Shaping a helical minibinder to a cellobiose-specific IIB protein

The chosen site on the bacterial PTS system cellobiose-specific IIB component-like protein poses a problem of mixed chemistry. Exposed methionines and an isoleucine lie among arginines, small polar side chains and accessible backbone, so a binder must cover nonpolar surface while accommodating groups that otherwise bond to water. All structures and binding outcomes described here are computed, and none comes from experiment.

Target sequence: MNILLVCGAGMSTSMLVQRIEKYAKSKNINATIEAIAETRLSEVIDRFDVVLLAPQSRFNKKRLEEITKPKGIPIEIINTIDYGTMNGEKVLQLAINAFNNKSSI

Starting minibinder, 66 residues: NQALDVLREFMERGDPKELRDFVKDVGYLYAEYKKENGEDDEDMRILRELYEAAIPAYDRMIRRNN

Here is the predicted structure of the unmutated complex.
Amino acid sequence: MNILLVCGAGMSTSMLVQRIEKYAKSKNINATIEAIAETRLSEVIDRFDVVLLAPQSRFNKKRLEEITKPKGIPIEIINTIDYGTMNGEKVLQLAINAFNNKSSI
Amino acid sequence: NQALDVLREFMERGDPKELRDFVKDVGYLYAEYKKENGEDDEDMRILRELYEAAIPAYDRMIRRNN
Repeated sequence: MNILLVCGAGMSTSMLVQRIEKYAKSKNINATIEAIAETRLSEVIDRFDVVLLAPQSRFNKKRLEEITKPKGIPIEIINTIDYGTMNGEKVLQLAINAFNNKSSI
Repeated sequence: NQALDVLREFMERGDPKELRDFVKDVGYLYAEYKKENGEDDEDMRILRELYEAAIPAYDRMIRRNN
């Protein structure tokens, strides 16, 4: 499962990516995470199964869905507390839930 | 405390620009959460404590790098 974390310019996402990867590895979950600026979403989206949107960018969800929805790739907003505290477990669980719900379609 | 572990990890990485961006992110999230949920909330307290701890951590990192 390939996770794309979409954030605004200058956001501190490398730590969150590392924490997600660490938690996934500890649970033997096959997940890869990459963070990008939202302006690059259309360039890379085809490589990913699920998009997680940073809460600071939550108002952009409808616009980003114009890119993700035609490709059948779910996009979900990360909970504000989970993002701010860099809770890798809960952020990974959000991605898994979104991915599994896509599979049920 | 998971919030303090985040700041400890930023201090270990030693990149002041990265921690500065985190301070900005947490401050923004705190302001947004407060507007949406009010001030008397456990999650608001967590964000406030994290923001208030991140500022002196950034100051300490800058002093170490200078």

Binder helix 1 lies against target Met15 and Arg19, helix 2 crosses from target Ser12 to Arg58, and helix 3 meets target Ile81 and Thr85. Each step applies script-chosen edits to the template, meaning the best design so far.

The first step is F22Y, in helix 2, where Phe22 rests against target Met86. Should the binder carry this edit, its affinity is predicted to rise, and the variant becomes the template. Tyr22 keeps the contact and adds a hydrogen bond to the backbone of target Gly84, which probably explains the gain.

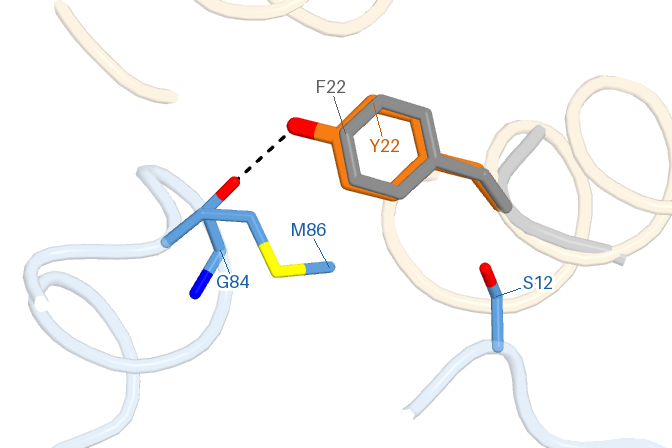
F22Y near target Gly84 and Met86, with the old side chain gray, the new one orange and target residues blue. Throughout, dashed lines are the polar contacts of just the one model drawn; the description keeps to bonds found in a majority of the models.

In D21N+K24G+D40E, Asp21 of helix 2 touches target Ser12, while Lys24 and the loop residue Asp40 have no lasting partner on the target. Predicted binding is flat, and the template stands. Asn21 touches the same serine and the other positions remain free, suggesting that these charges matter little.

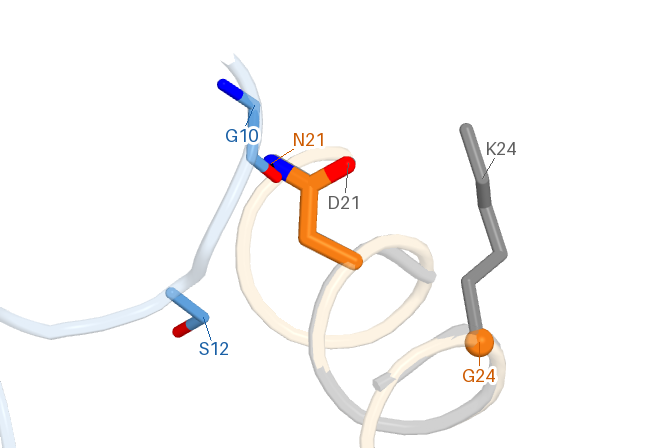
D21N and K24G beside target Gly10 and Ser12.

D43N removes a charge from helix 3, where Asp43 meets target Ile81. The prediction places this variant level with the template, and it is set aside. Asparagine, similar in size, makes the same contact.

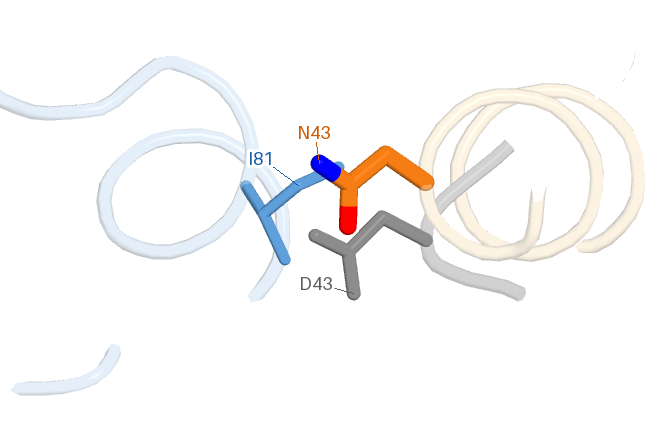
D43N beside target Ile81.

L7A+V26M+Y51H+N65L alters residues across all three helices, none in steady contact with the target. After these edits the computed affinity is higher, and all are carried forward. Only Met26 reaches the target, at Tyr83 and Gly84. Elsewhere, binder Gln2, Phe10 and Asp25 gain contacts with target Thr85, Met86 and Gln56 respectively, while binder Val6 leaves target Met86. The longer methionine plausibly fills space that valine cannot, although its contribution is not isolated.

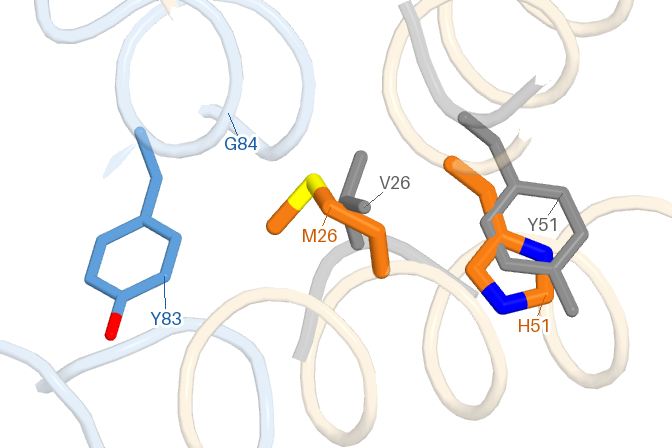
V26M and Y51H with target Tyr83 and Gly84.

E9D+R13D+Y22F changes Glu9, salt-bridged to target Arg19; Arg13, which touches target Met15 and hydrogen-bonds to target Gln18; and Tyr22, bonded to target Gly84. Relative to the template, the modelled interaction is weaker, and the edits are dropped. Asp9 keeps the salt bridge, but Asp13 loses touch with the target and Phe22 lacks the hydroxyl for the backbone bond. Either loss could contribute.

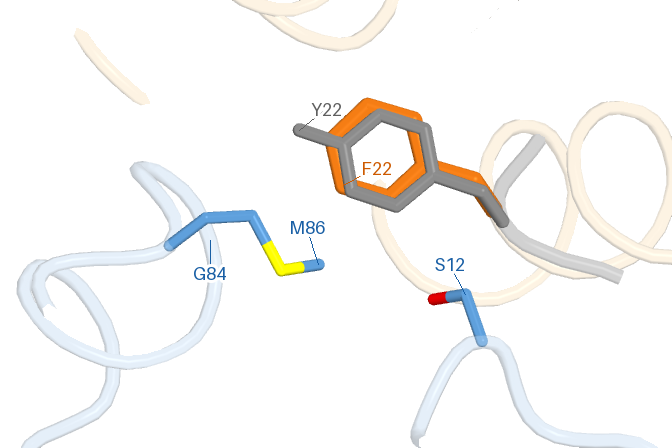
Y22F near target Ser12, Gly84 and Met86.

D43N is next applied to the present template, with Asp43 still against target Ile81. Engineered into this background, it tightens predicted binding and is kept. Asn43 touches the same isoleucine. A neutral amide may be easier to shelter beside a nonpolar group, but the contacts do not explain why the same edit made no difference earlier.

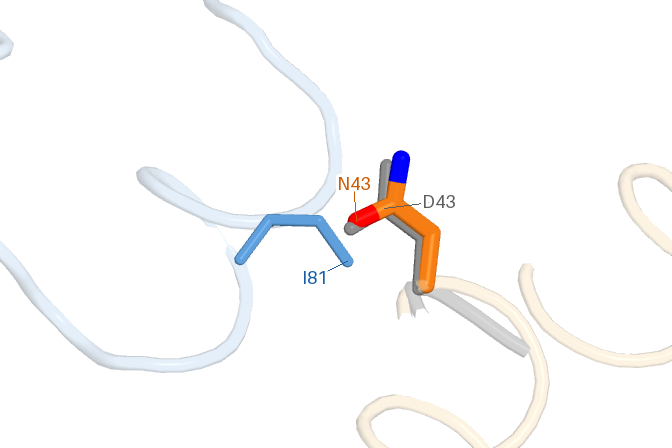
D43N against target Ile81.

E9Y+D25H+L29T replaces Glu9, the partner of target Arg19; Asp25, hydrogen-bonded to target Gln56 and the Ser12 backbone; and Leu29, nestled among target Pro55, Gln56, Thr80 and Tyr83. Should the binder carry these edits, its expected affinity falls sharply, so the template stays. The variant cannot be placed reliably on the target. Short, polar threonine may fill the leucine's niche poorly, but the edits cannot be separated.

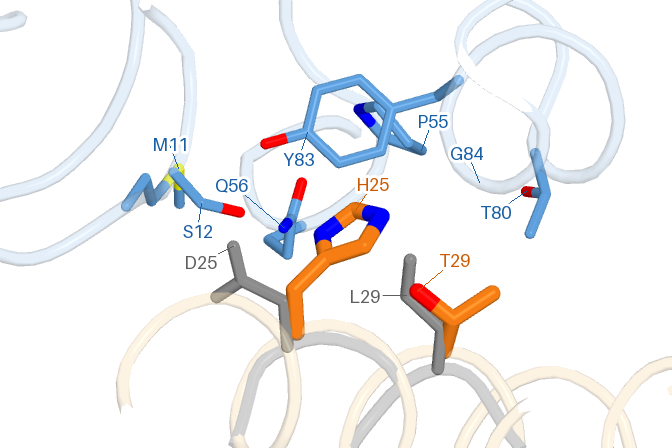
D25H and L29T, laid onto the earlier design's pose, with target Ser12, Pro55, Gln56, Thr80 and Tyr83.

Y22R+E36P+I46V involves Tyr22 at target Gly84 and Met86, Glu36 paired with target Arg58, and Ile46 against target Ile81. Predicted binding is far down, and the set is discarded. No dependable arrangement of the complex emerges. Losing the aromatic ring may be costly, and proline both removes a charge and tends to disrupt helices.

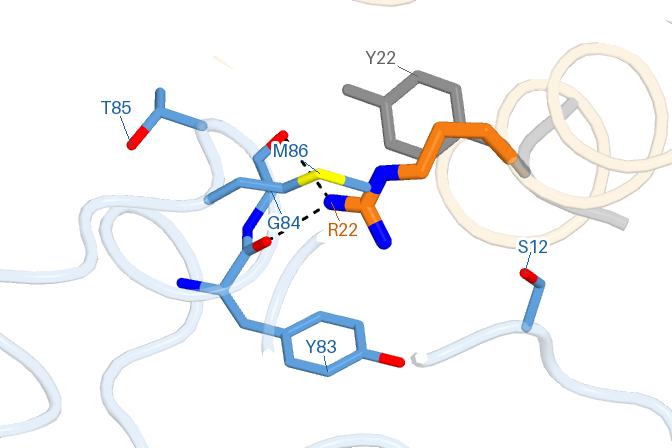
Y22R beside target Tyr83, Gly84, Thr85 and Met86.

E18M+Y22H+D25S+M26W lies wholly in helix 2. Glu18 hydrogen-bonds to target Ser14, Tyr22 to target Gly84, and Asp25 to target Ser12 and Gln56, while Met26 covers target Tyr83 and Gly84. The calculation places the variant far below the template, which is retained. With its position on the target uncertain, crowding by tryptophan and altered hydrogen bonding are only possible causes.

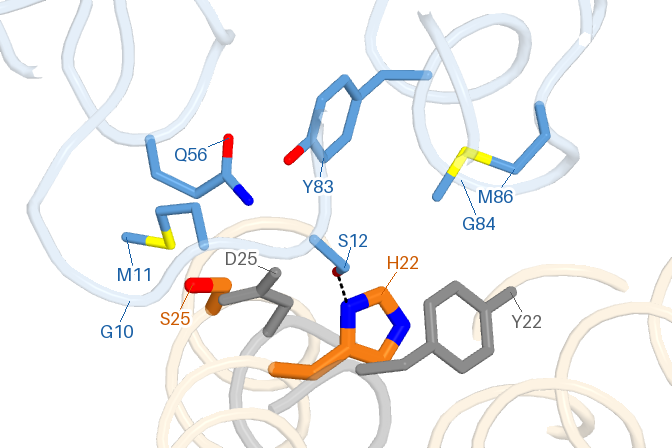
D25S and Y22H with target Ser12, Gln56, Gly84 and Met86.

In E9R+F10Q+D21E+Y22H, Glu9 pairs with target Arg19, Phe10 touches target Met15 and Met86, Asp21 adjoins target Gly10 and Ser12, and Tyr22 bonds to target Gly84. After these edits the predicted affinity is much lower, and none is kept. The model settles on no trustworthy geometry. Arg9 might repel target Arg19, and Gln10 would offer the methionines a less hydrophobic partner.

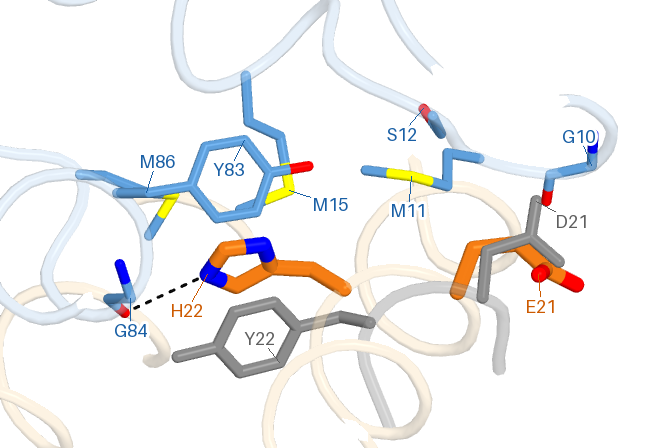
Y22H and D21E near target Gly10, Ser12, Gly84 and Met86.

D21S shortens the aspartate that borders target Gly10 and Ser12. The modelled interaction is neither stronger nor weaker, so the template is unchanged. Ser21 still touches target Ser12 and hydrogen-bonds to the backbone of target Gly10, perhaps merely replacing a bond to water.

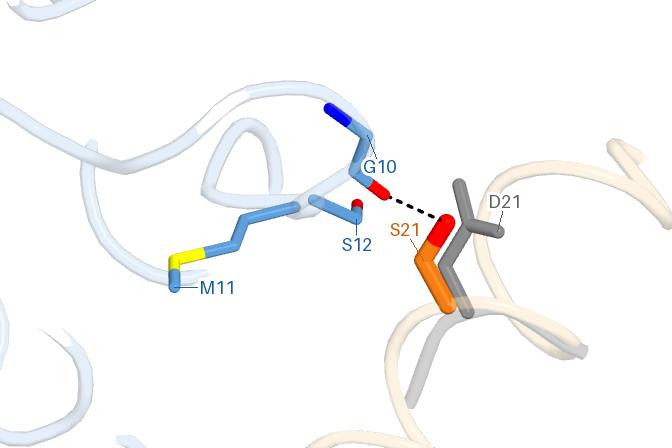
D21S beside target Gly10, Met11 and Ser12.

N1S+I46L+M61L includes one interface residue, Ile46 in helix 3, which touches target Ile81. Built into the template, these edits tighten computed binding and are carried forward. Leu46 now lies against target Thr85, while Ser1 and Leu61 make no persistent contact. Leucine's different branching may fit this surface better, although the other edits could act through the binder's fold.

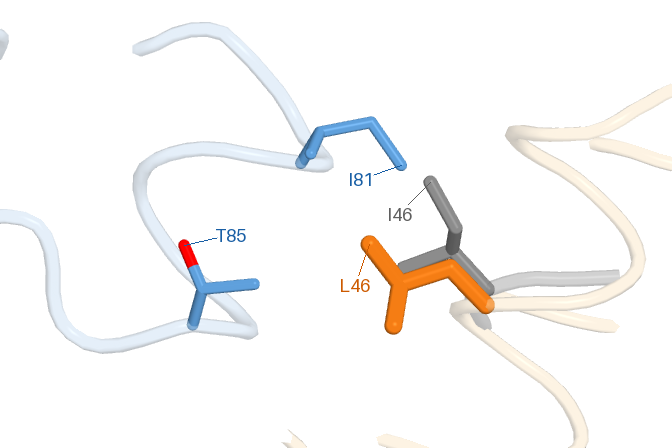
I46L with target Ile81 and Thr85.

F10E+R13Y+L29T+L46M changes Phe10 at target Met15 and Met86, Arg13 at target Met15 and Gln18, Leu29 in the niche by target Pro55, and Leu46 at target Thr85. Should the binder carry them, its affinity is predicted to drop steeply, and the template remains. No reliable placement is found. A charge beside the methionines and a smaller residue in the niche would both plausibly erode nonpolar contact.

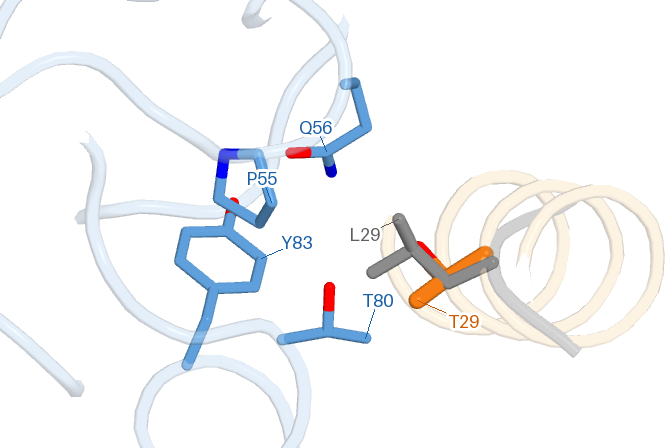
L29T, laid onto the earlier design's pose, among target Pro55, Gln56, Thr80 and Tyr83.

Q2R+D21L+E36Y+L50F replaces Gln2 at target Thr85, Asp21 at target Gly10 and Ser12, Glu36 at target Arg58, and Leu50 at target Gly84 and Thr85. Predicted binding is down by a wide margin, and the edits are dropped. Arg2 bonds to the backbone of target Thr85 but approaches target Arg19, and Tyr36 only grazes target Arg58. Leu21 keeps the old contacts, whereas Phe50 retains only target Thr85. Among other shifts, binder Phe10 leaves target Met86. Charge repulsion and the lost salt bridge are likely contributors.

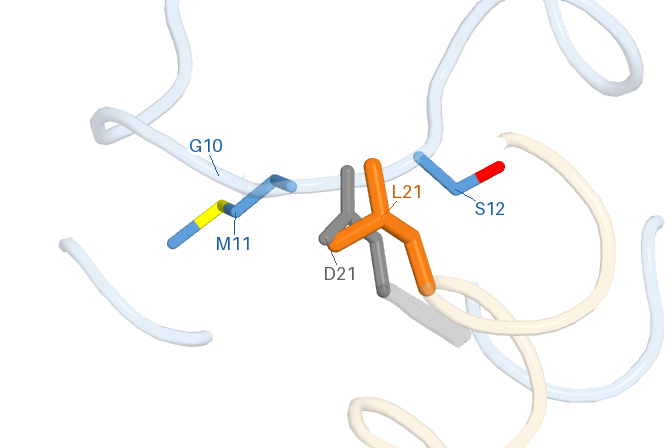
D21L beside target Gly10, Met11 and Ser12.

E9Y+R13V+M26S alters Glu9 and Arg13, which both touch target Met15 and engage target Arg19 and Gln18 respectively, along with Met26 at target Tyr83 and Gly84. The prediction puts the variant far below the template, which stands. Tyr9 and Val13 still meet target Met15, but the salt bridge and hydrogen bond are gone, and Ser26 has no steady contact. These losses may well add up.

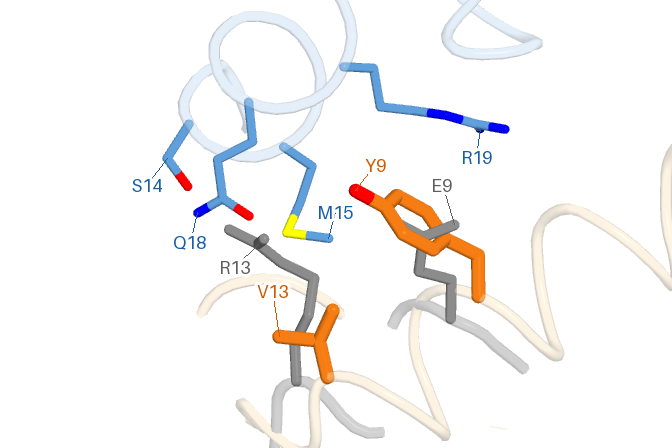
E9Y and R13V with target Ser14, Met15, Gln18 and Arg19.

V6I enlarges the helix 1 valine that touches target Thr85. After this edit the computed affinity is about the same, and valine is retained. Ile6 meets the same threonine and binder Asp21 gains contact with target Met11, apparently to little effect.

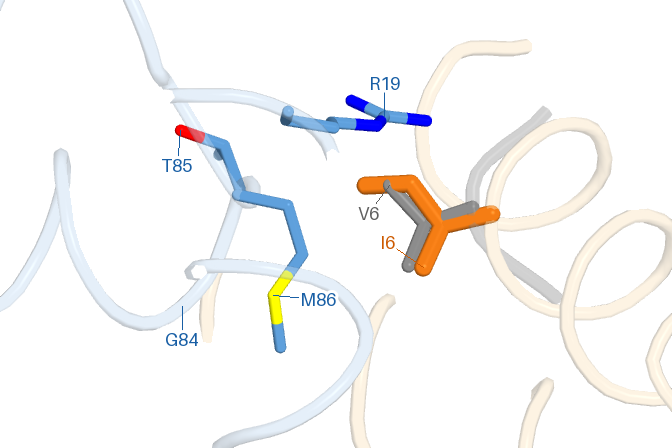
V6I near target Arg19, Thr85 and Met86.

D25T replaces the aspartate bonded to target Gln56 and the Ser12 backbone. Relative to the template, the predicted interaction is essentially unchanged, and the edit is not adopted. Thr25 touches target Gln56 without either hydrogen bond, and binder Phe10, Glu18 and Met26 each lose a contact. The aspartate's bonds may only just repay the cost of taking its charge out of water.

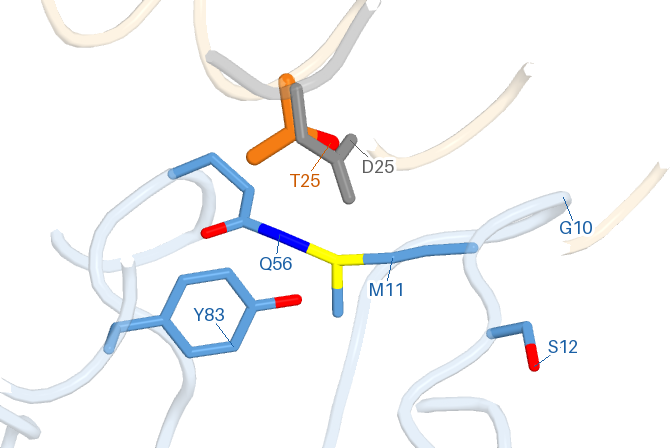
D25T beside target Ser12, Gln56 and Tyr83.

The best design overall carries N1S+L7A+F22Y+V26M+D43N+I46L+Y51H+M61L+N65L. It is predicted to bind far better than the start, with a confidently modelled interface.

Final sequence: SQALDVAREFMERGDPKELRDYVKDMGYLYAEYKKENGEDDENMRLLRELHEAAIPAYDRLIRRLN

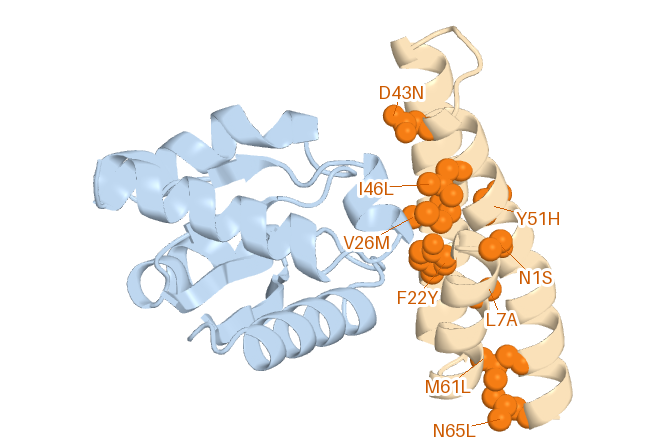
The final complex, with the target pale blue, the binder pale orange and side chains that differ from the start as orange spheres.

The predictions favor a hydrophobic center on helix 2, with Leu29 in the niche by target Pro55 and Tyr83, a long side chain such as Met26 over target Tyr83 and Gly84, and Tyr22 touching target Met86 while bonding to the target's Gly84 backbone. Of these, only the tyrosine is supported by a single edit. In helix 1, the favored designs set aromatic Phe10 against the target's methionines. In helix 3, they place leucines at 46, 47 and 50 along target Ile81 and Thr85, with a neutral Asn43 whose benefit depends on the background.

At the edges, the predictions favor acids at binder positions 9, 32 and 36 facing target Arg19 and Arg58, and a long hydrogen-bond donor at 13 for target Gln18. Binder positions 6, 21 and 25 tolerate some modest substitutions, even where a hydrogen bond is gained or lost. On the evidence of combined edits, the changes to avoid are positive charge near target Arg19, loss of the salt bridges, proline in helix 2, and small or polar replacements for the central hydrophobic side chains.